Side-chain replacements in a nanobody against an archaeal tRNA-binding domain-containing protein

The starting design is a 115-residue nanobody that sits against a mostly helical patch of its target, a tRNA-binding domain-containing protein from Archaea. All structures and binding effects described here come from computation, not from measurement.

Target sequence: MVRVLDTAKDARLLVLEDALKRLNEMVGNRKLKLHVDYSKLGTTLQQAGSLIYEVKYSYVPAPKVAELEATQKIVESVADFRSILEEAIKIAGYKPATMNETLSLADVFYAFRITESLIQKLREFDDEPAHAVDIIAVEVSQVQAVPDSKNLFECRCTDGSRIWKIVTNIHGIEAGSKLACAVLPPVDMMGVVSEAMFLGGDSLPDDTALGLLKSPPSSVLDQARAQVLQIIKRMT

Starting nanobody: EVQLVESGGGLVQAGESLRLSCAASGSDKPPVVMGWYRQPPGKQREGVAAIYRSGSEIYAESVKGRFAISKANAKNTVYLQMNSLRPEDTAVYYCKVSISRQKYWGQGTQVTVSS

This is the structural model for those sequences.
């Protein structure tokens, strides 16, 4: 018996909708100081935004949602957008000049990550809200105090593929430890952009593989769920 | 199978012009971005110019006003008109084409600008 999915309330689809909104806001407000055709980029994203309604109101099981033409077109449109943006960054030698540009760039790449993982999440995970974002195991390589703060620490971390910058109020995190984090919309924390949130201060076992954490502990899931539900609440 | 064929390189004197072309074949989908990179002797590959499906153009600062990128959609061909060439433009020039998140590179064509 296949459980009927309320696609209008599925956290994976709601977080996707939020990600598309973030891309549209970057384009509409020209948040990056790049010389690209923002009107053409906006047209591409508007088409994806229209398709989200077909996906949200499909009311089919998650594997079938992954196969919808509308879902495939959304993912393809964002991939085209990413190609256009990355090429512009490389050709122009773009470097963010302000904190707002730094935050906007991080926000765009967060949205790419949400969109690119959607089909896998629909096929391989369930409708638990925590599964709407990536939960990853990282190894901390560096910890330093945030300037002019006695409660915030900037952590440089790796998931085996890239370096993550995570700002936290958790004391006692040590270099070499492995922790679980949720990849969330980035935040400016006292002049530092944080790209993820540690899901507790407890170290993972030393033999934990870095990267996507497919079977996280329940306390990690609970914390990720709370963060996803806050994303969804802010959409209304 | 996508193939990129570059042409138009050569040896020229400073102040002269060259026109590079790159024809993409083997794909049913139109390119999203077509562009040019270059690798000067002993240096890393750097971006030169790109043209989007929409016709919008992006240029590296070092070539603005001297280089012009264009395309012929019917032929899936991108061109780079290089005017007022300088010795520092000496490099291997590579065509790059993005189709459906796949990136394809040409084999490169040598441009040498003597003083």
């Amino acid at each position: 018996m296949v459980r009927v999915l309320d696609t209008a309330k599925d956290a994976r689809l709601l977080v996707l909708e939020d990600a598309l909104k973030r891309l549209n806001e970057m384009v509409g407000n020209r948040k990056l100081k790049l010389h690209v055709d923002y009107s053409k980029l906006g047209t591409t994203l508007q088409q994806a935004g229209s398709l989200i309604y077909e996906v949200k109101y499909s009311y089919v099981p998650a594997p079938k949602v992954a196969e919808l033409e509308a879902t495939q077109k959304i993912v393809e449109s964002v991939a085209d957008f990413r190609s256009i943006l990355e090429e512009a960054i490389k050709i122009a030698g773009y470097k963010p000049a302000t904190m707002n540009e730094t935050l906007s760039l991080a926000d765009v790449f967060y949205a790419f990550r949400i969109t690119e993982s959607l089909i896998q999440k629909l096929r391989e995970f369930d409708d638990e809200p925590a599964h709407a974002v990536d939960i990853i195991a990282v190894e901390v390589s560096q910890v330093q105090a945030v300037p002019d703060s006695k409660n915030l620490f900037e952590c440089r971390c790796t998931d085996g593929s890239r370096i993550w910058k995570i700002v936290t109020n958790i004391h006692g995190i040590e270099a070499g430890s492995k922790l679980a984090c949720a990849v969330l919309p980035p935040v400016d924390m006292m002049g530092v952009v944080s790209e993820a949130m540690f899901l507790g201060g407890d170290s993972l076992p030393d033999d934990t593989a870095l990267g996507l954490l497919k079977s996280p502990p329940s306390s990690v899931l609970d914390q990720a769920r709370a963060q996803v539900l806050q994303i969804i609440k802010r959409m209304t | 199978e996508v193939q990129l064929v570059e042409s138009g390189g050569g040896l020229v004197q400073a102040g002269e012009s060259l026109r590079l072309s790159c024809a993409a074949s083997g794909s049913d989908k139109p390119p999203v971005v077509m562009g040019w990179y270059r690798q000067p002797p002993g240096k890393q590959r750097e971006g030169v110019a790109a043209i989007y499906r929409s016709g919008s153009e992006i240029y590296a600062e070092s070539v603005k006003g001297r280089f012009a990128i264009s395309k012929a959609n019917a032929k899936n061909t991108v061109y780079l008109q290089m005017n007022s060439l300088r010795p520092e433009d000496t490099a291997v020039y590579y065509c790059k084409v993005s189709i459906s998140r796949q990136k394809y590179w040409g084999q490169g064509t040598q441009v040498t600008v003597s003083s």

The binder's V32 and V33 in CDR1 and Y52 in CDR2 gather around target I84, while its A50 and I58 rest on target I91. Polar contacts border this nonpolar patch. Target E87 takes a hydrogen bond from the binder's framework residue Y37 and a salt bridge from its CDR3 residue K96. Binder K29, R53, R101 and K103 pair with target E76, D80, E116 and E86, respectively. Each mutant is made from and compared with the baseline, meaning the best design so far.

1. S54P scores far above the starting design and becomes the baseline. The CDR2 serine lies against target K40, whereas the proline has no consistent partner in this model, and some binder packing on target I84 and I91 is lost. The contacts do not explain the gain. Proline restricts the backbone, so it may favor a loop shape that suits the site.

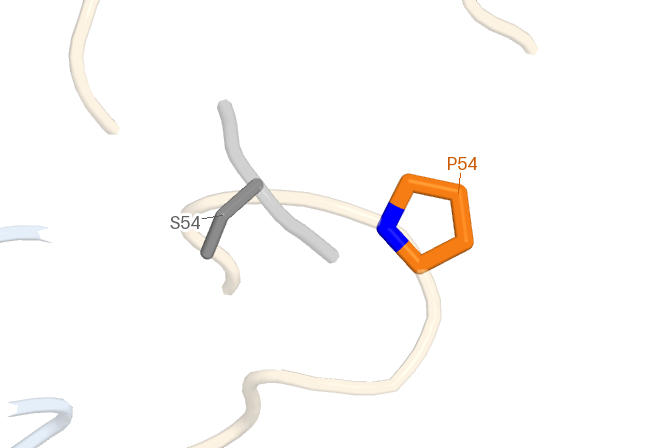
S54P, with the old binder laid onto the new pose and no target residue near enough to draw; close-ups show old side chains in gray, new ones in orange and target residues in blue. These views use one predicted model apiece and draw its polar contacts as dashes; the text goes by what most predictions agree on, which may be fewer bonds.

2. With Y52K, predicted affinity falls steeply. The tyrosine packs against target I84 and hydrogen-bonds to the backbone of I84 and A88. The lysine mutant cannot be placed reliably, so its contacts are unknown. A flexible, charged chain is probably a poor substitute for a ring on this largely nonpolar surface.

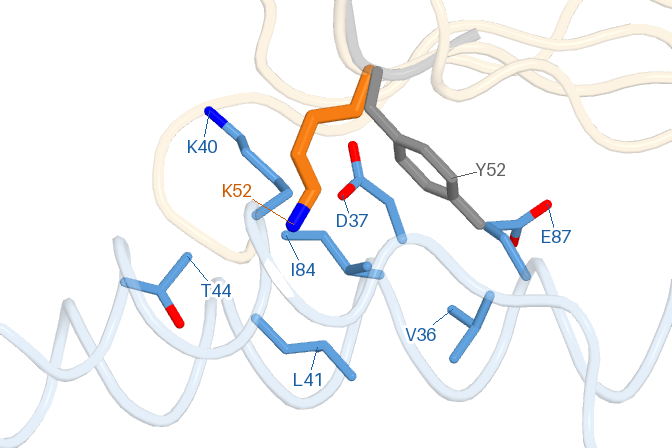
Y52K laid onto the earlier design's pose, with target V36, D37, K40, L41, T44, I84 and E87.

3. S98N scores about level with the baseline and is not kept. This CDR3 serine only grazes target S83, and asparagine grazes S83 and E87. Binder V33 regains contact with target I84, to no evident benefit.

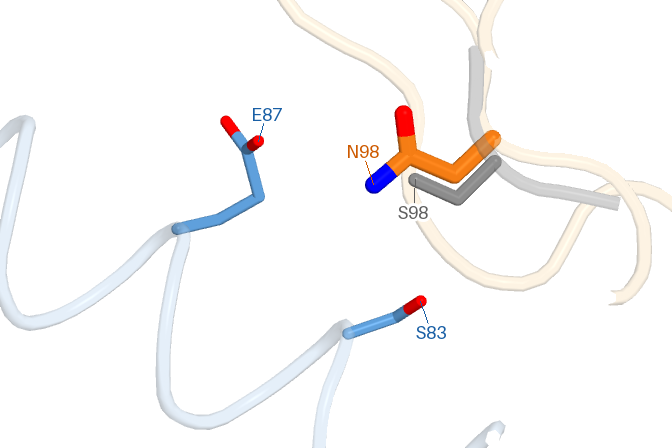
S98N beside target S83 and E87.

4. The predicted effect of V32T is negative. Threonine keeps valine's packing on target D80 and I84 and adds a hydrogen bond to D80. The two side chains are similar in shape, so the new bond may fail to repay the cost of taking a hydroxyl out of water and placing it beside I84.

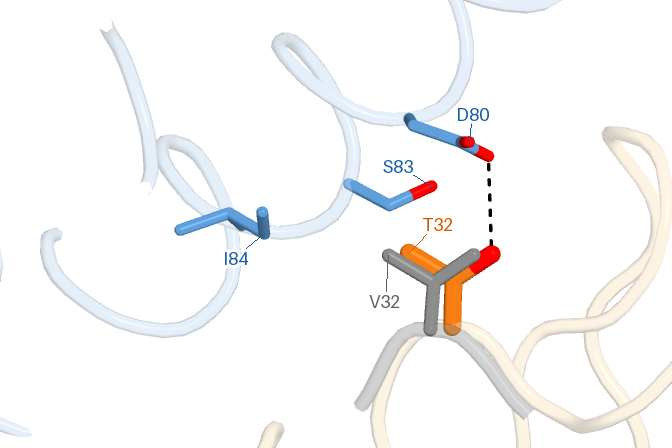
V32T with target D80, S83 and I84.

5. Predicted affinity rises with Y52F, which is carried forward. Removing the hydroxyl gives up the hydrogen bonds to the target backbone, but the ring now lies against target E87 and A88 as well as I84. Elsewhere, binder V33 picks up target I84, binder Y37 reaches target K90, and binder R53 recovers its salt bridge to target D80. The plain ring probably seats more comfortably on the helix.

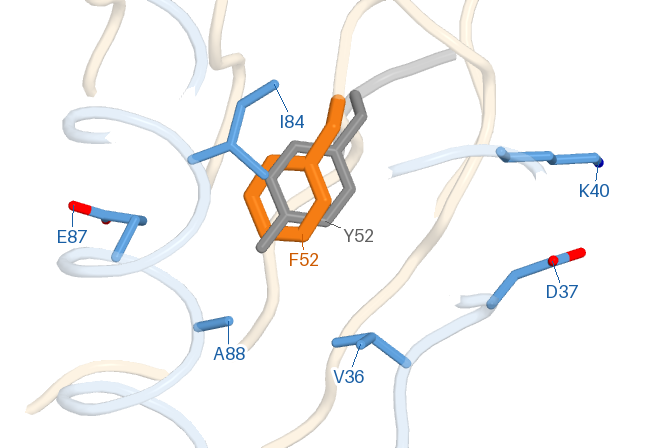
Y52F among target V36, D37, K40, I84, E87 and A88.

6. V33I+S56A scores above the baseline, and both replacements are kept. Isoleucine covers the same target residues as valine: S83, I84 and E87. In CDR2, alanine loses serine's hydrogen bond to the backbone of target D37 and only brushes V36, D37 and K40. Binder I58 gains contact with target L34, binder P54 loses a contact it has with target I84 in the baseline, and binder K96 is no longer near the like charge of target K90. Added packing or reduced repulsion could help, but neither replacement can be credited alone.

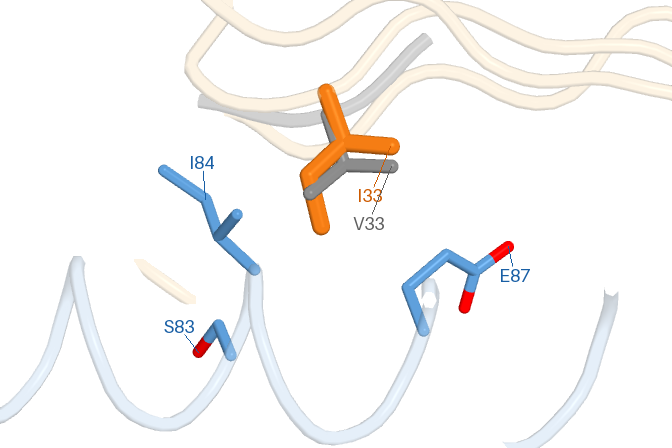
V33I with target S83, I84 and E87.

7. G55D has a negative predicted effect. Where the CDR2 glycine hardly reaches target K40, aspartate forms a salt bridge with it. However, binder F52 trades target E87 and A88 for V36, K40 and L41, and binder I33 loses target S83. The new charge pair, or the loss of glycine's backbone freedom, may draw the ring out of a better position.

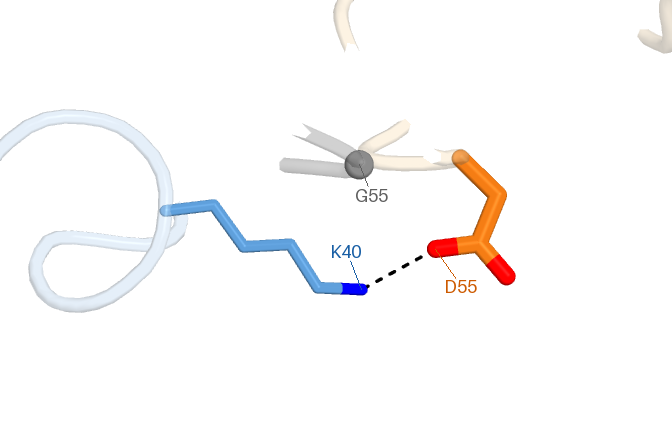
G55D beside target K40.

8. F52T scores below the baseline. Threonine retains target I84 but lacks the ring's contacts with E87 and A88. Binder I33 also loses target S83 and I84, and binder K96 again approaches the positive charge of target K90. A small polar side chain seems unable to fill the ring's place.

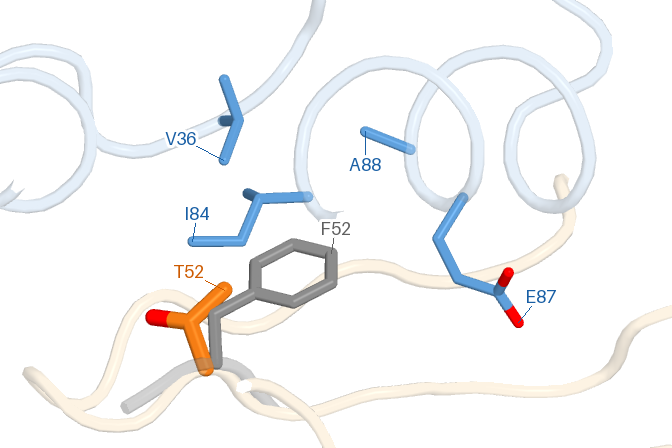
F52T with target V36, I84, E87 and A88.

9. E57Y leaves predicted affinity essentially unchanged, and the baseline stands. Glutamate and tyrosine alike only skim the target loop at H35 and V36, which suggests that this CDR2 side chain contributes little to the interface.

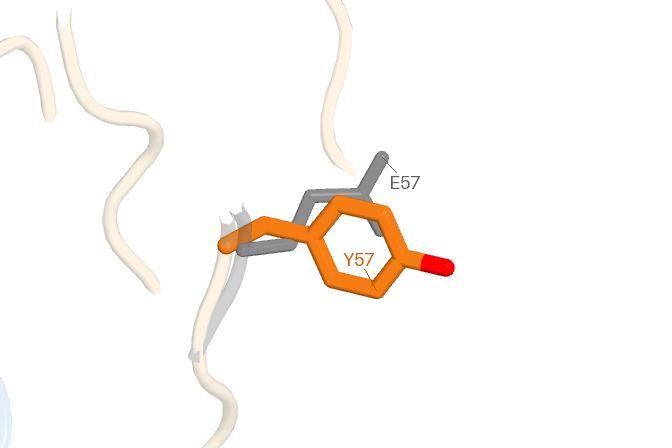
E57Y, with no target residue close enough to draw.

10. For V32R+Y59E, the predicted effect is strongly negative. Arginine keeps contact with target D80 and adds a salt bridge to it, but loses valine's packing on target I84. Binder position 59, in CDR2, makes only glancing contact with target I91 and A92 before and after. A nonpolar preference at position 32 would fit both this mutant and V32T, although the new glutamate could share the blame.

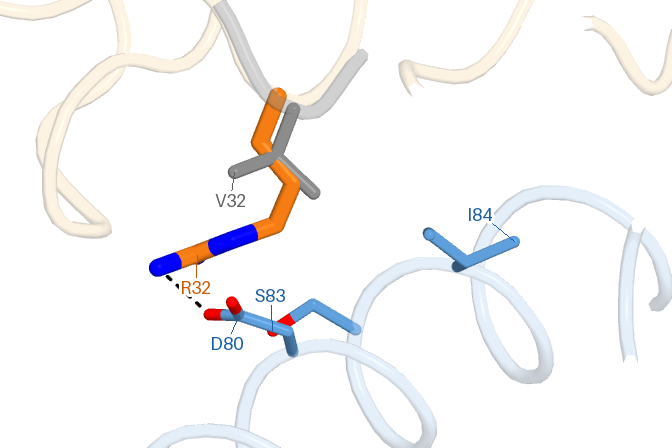
V32R with target D80, S83 and I84.

11. R101T is about neutral in predicted effect and is not adopted. The CDR3 arginine rests on target A79, while threonine finds no lasting partner. That contact appears dispensable, and the arginine's original salt bridge to target E116 is already absent from the baseline.

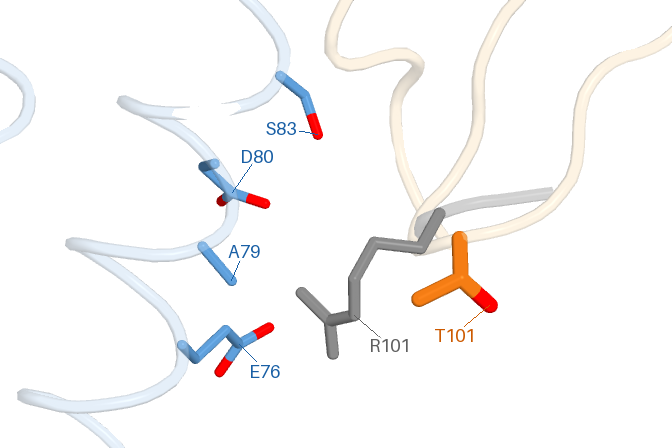
R101T with target E76, A79, D80 and S83.

12. E57F scores about the same as the baseline, so glutamate stays. Phenylalanine makes the same faint contact with target H35 and V36. As with tyrosine, offering a ring here creates no substantial new packing.

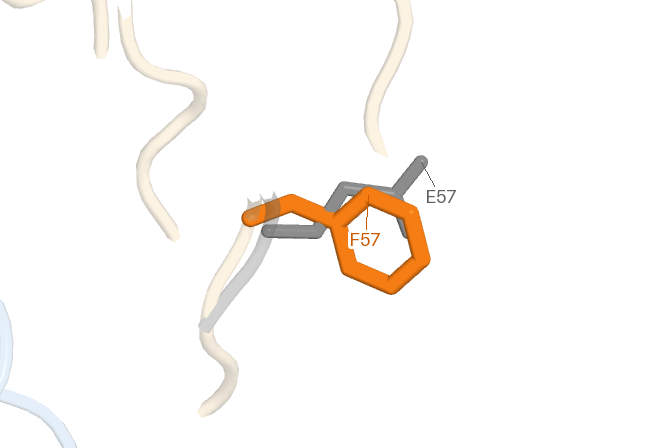
E57F, with no target residue within drawing distance.

13. Predicted affinity falls with F52L. Leucine touches target I84, E87 and A88 just as phenylalanine does, so the partners alone do not explain the drop. Nearby, binder I58 loses target L34 and binder A56 gains target K40. A broad, flat ring may fit the helix and support its neighbors better than a branched chain does.

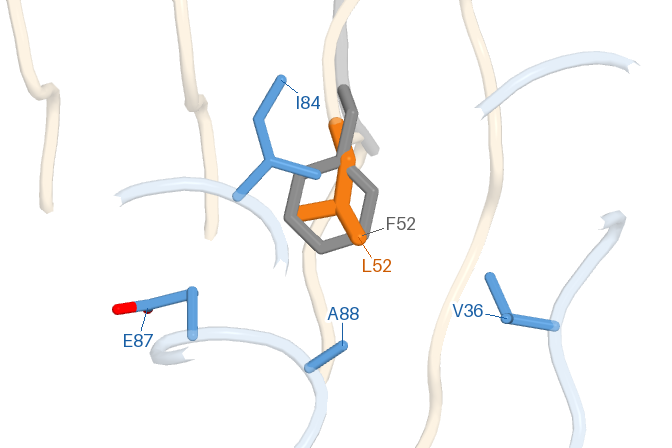
F52L with target V36, I84, E87 and A88.

14. I33S makes little difference to predicted affinity and is not kept. Isoleucine's packing on target S83, I84 and E87 dwindles to a light touch on E87. New contacts may compensate: binder Y37, P54 and K96 now pack against target I91, I84 and E87, respectively. This tolerance is a further reason not to assume that isoleucine caused the gain from V33I+S56A.

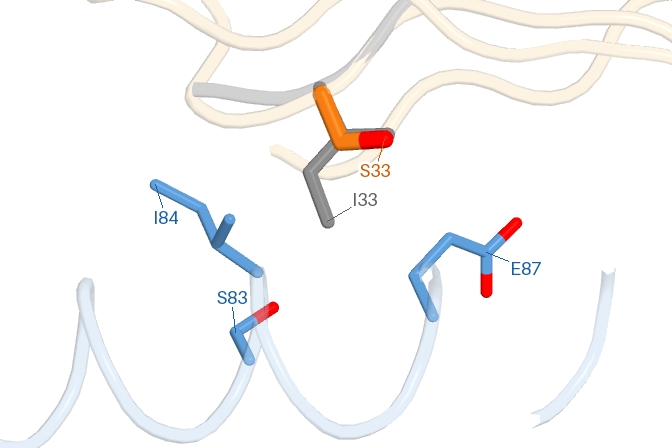
I33S with target S83, I84 and E87.

15. F52L+R53L scores below the baseline. Leucine at position 52 again keeps the ring's partners, while binder I58 again loses target L34. At position 53, the salt bridge to target D80 gives way to marginal contact with target T44 and I84. Since F52L is unfavorable by itself, the cost of losing the bridge remains uncertain.

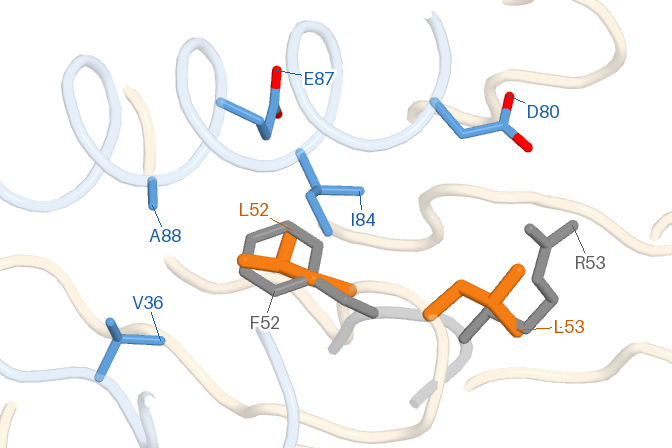
F52L+R53L with target V36, D80, I84, E87 and A88.

The best design overall is mutant 6, which carries V33I+Y52F+S54P+S56A. It scores far above the starting design, and its interface is predicted with confidence.

Final nanobody: EVQLVESGGGLVQAGESLRLSCAASGSDKPPVIMGWYRQPPGKQREGVAAIFRPGAEIYAESVKGRFAISKANAKNTVYLQMNSLRPEDTAVYYCKVSISRQKYWGQGTQVTVSS

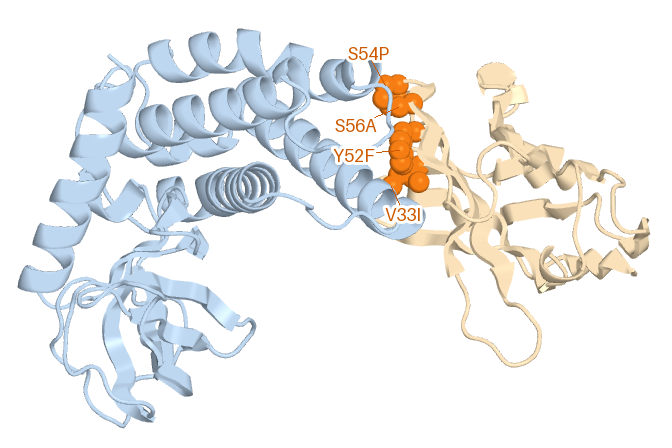
The whole final complex, with the target in pale blue, the binder in pale orange and the side chains that differ from the start as orange spheres.

The predictions favor a binder that covers the target helix around I84 and A88 with nonpolar side chains. Binder position 52 does best with phenylalanine, ahead of tyrosine, leucine, threonine and lysine. Position 32 favors valine, and position 54 strongly favors proline over serine, with the proline resting on target K40 in the final model. Binder I58 extends the nonpolar contact across target L34, A88, I91 and A92. The polar links run from binder Y37 and K96 to target E87 and from binder R53 to target D80, although neither these binder residues nor I58 is tested alone.

Binder positions 33, 57, 98 and 101 tolerate the replacements tried, and alanine at 56 is supported only together with V33I. The predictions argue against removing the ring at 52, making 32 polar, or exchanging glycine 55 for aspartate. On this surface, they give no reason to trade well-seated nonpolar packing for an extra hydrogen bond or salt bridge.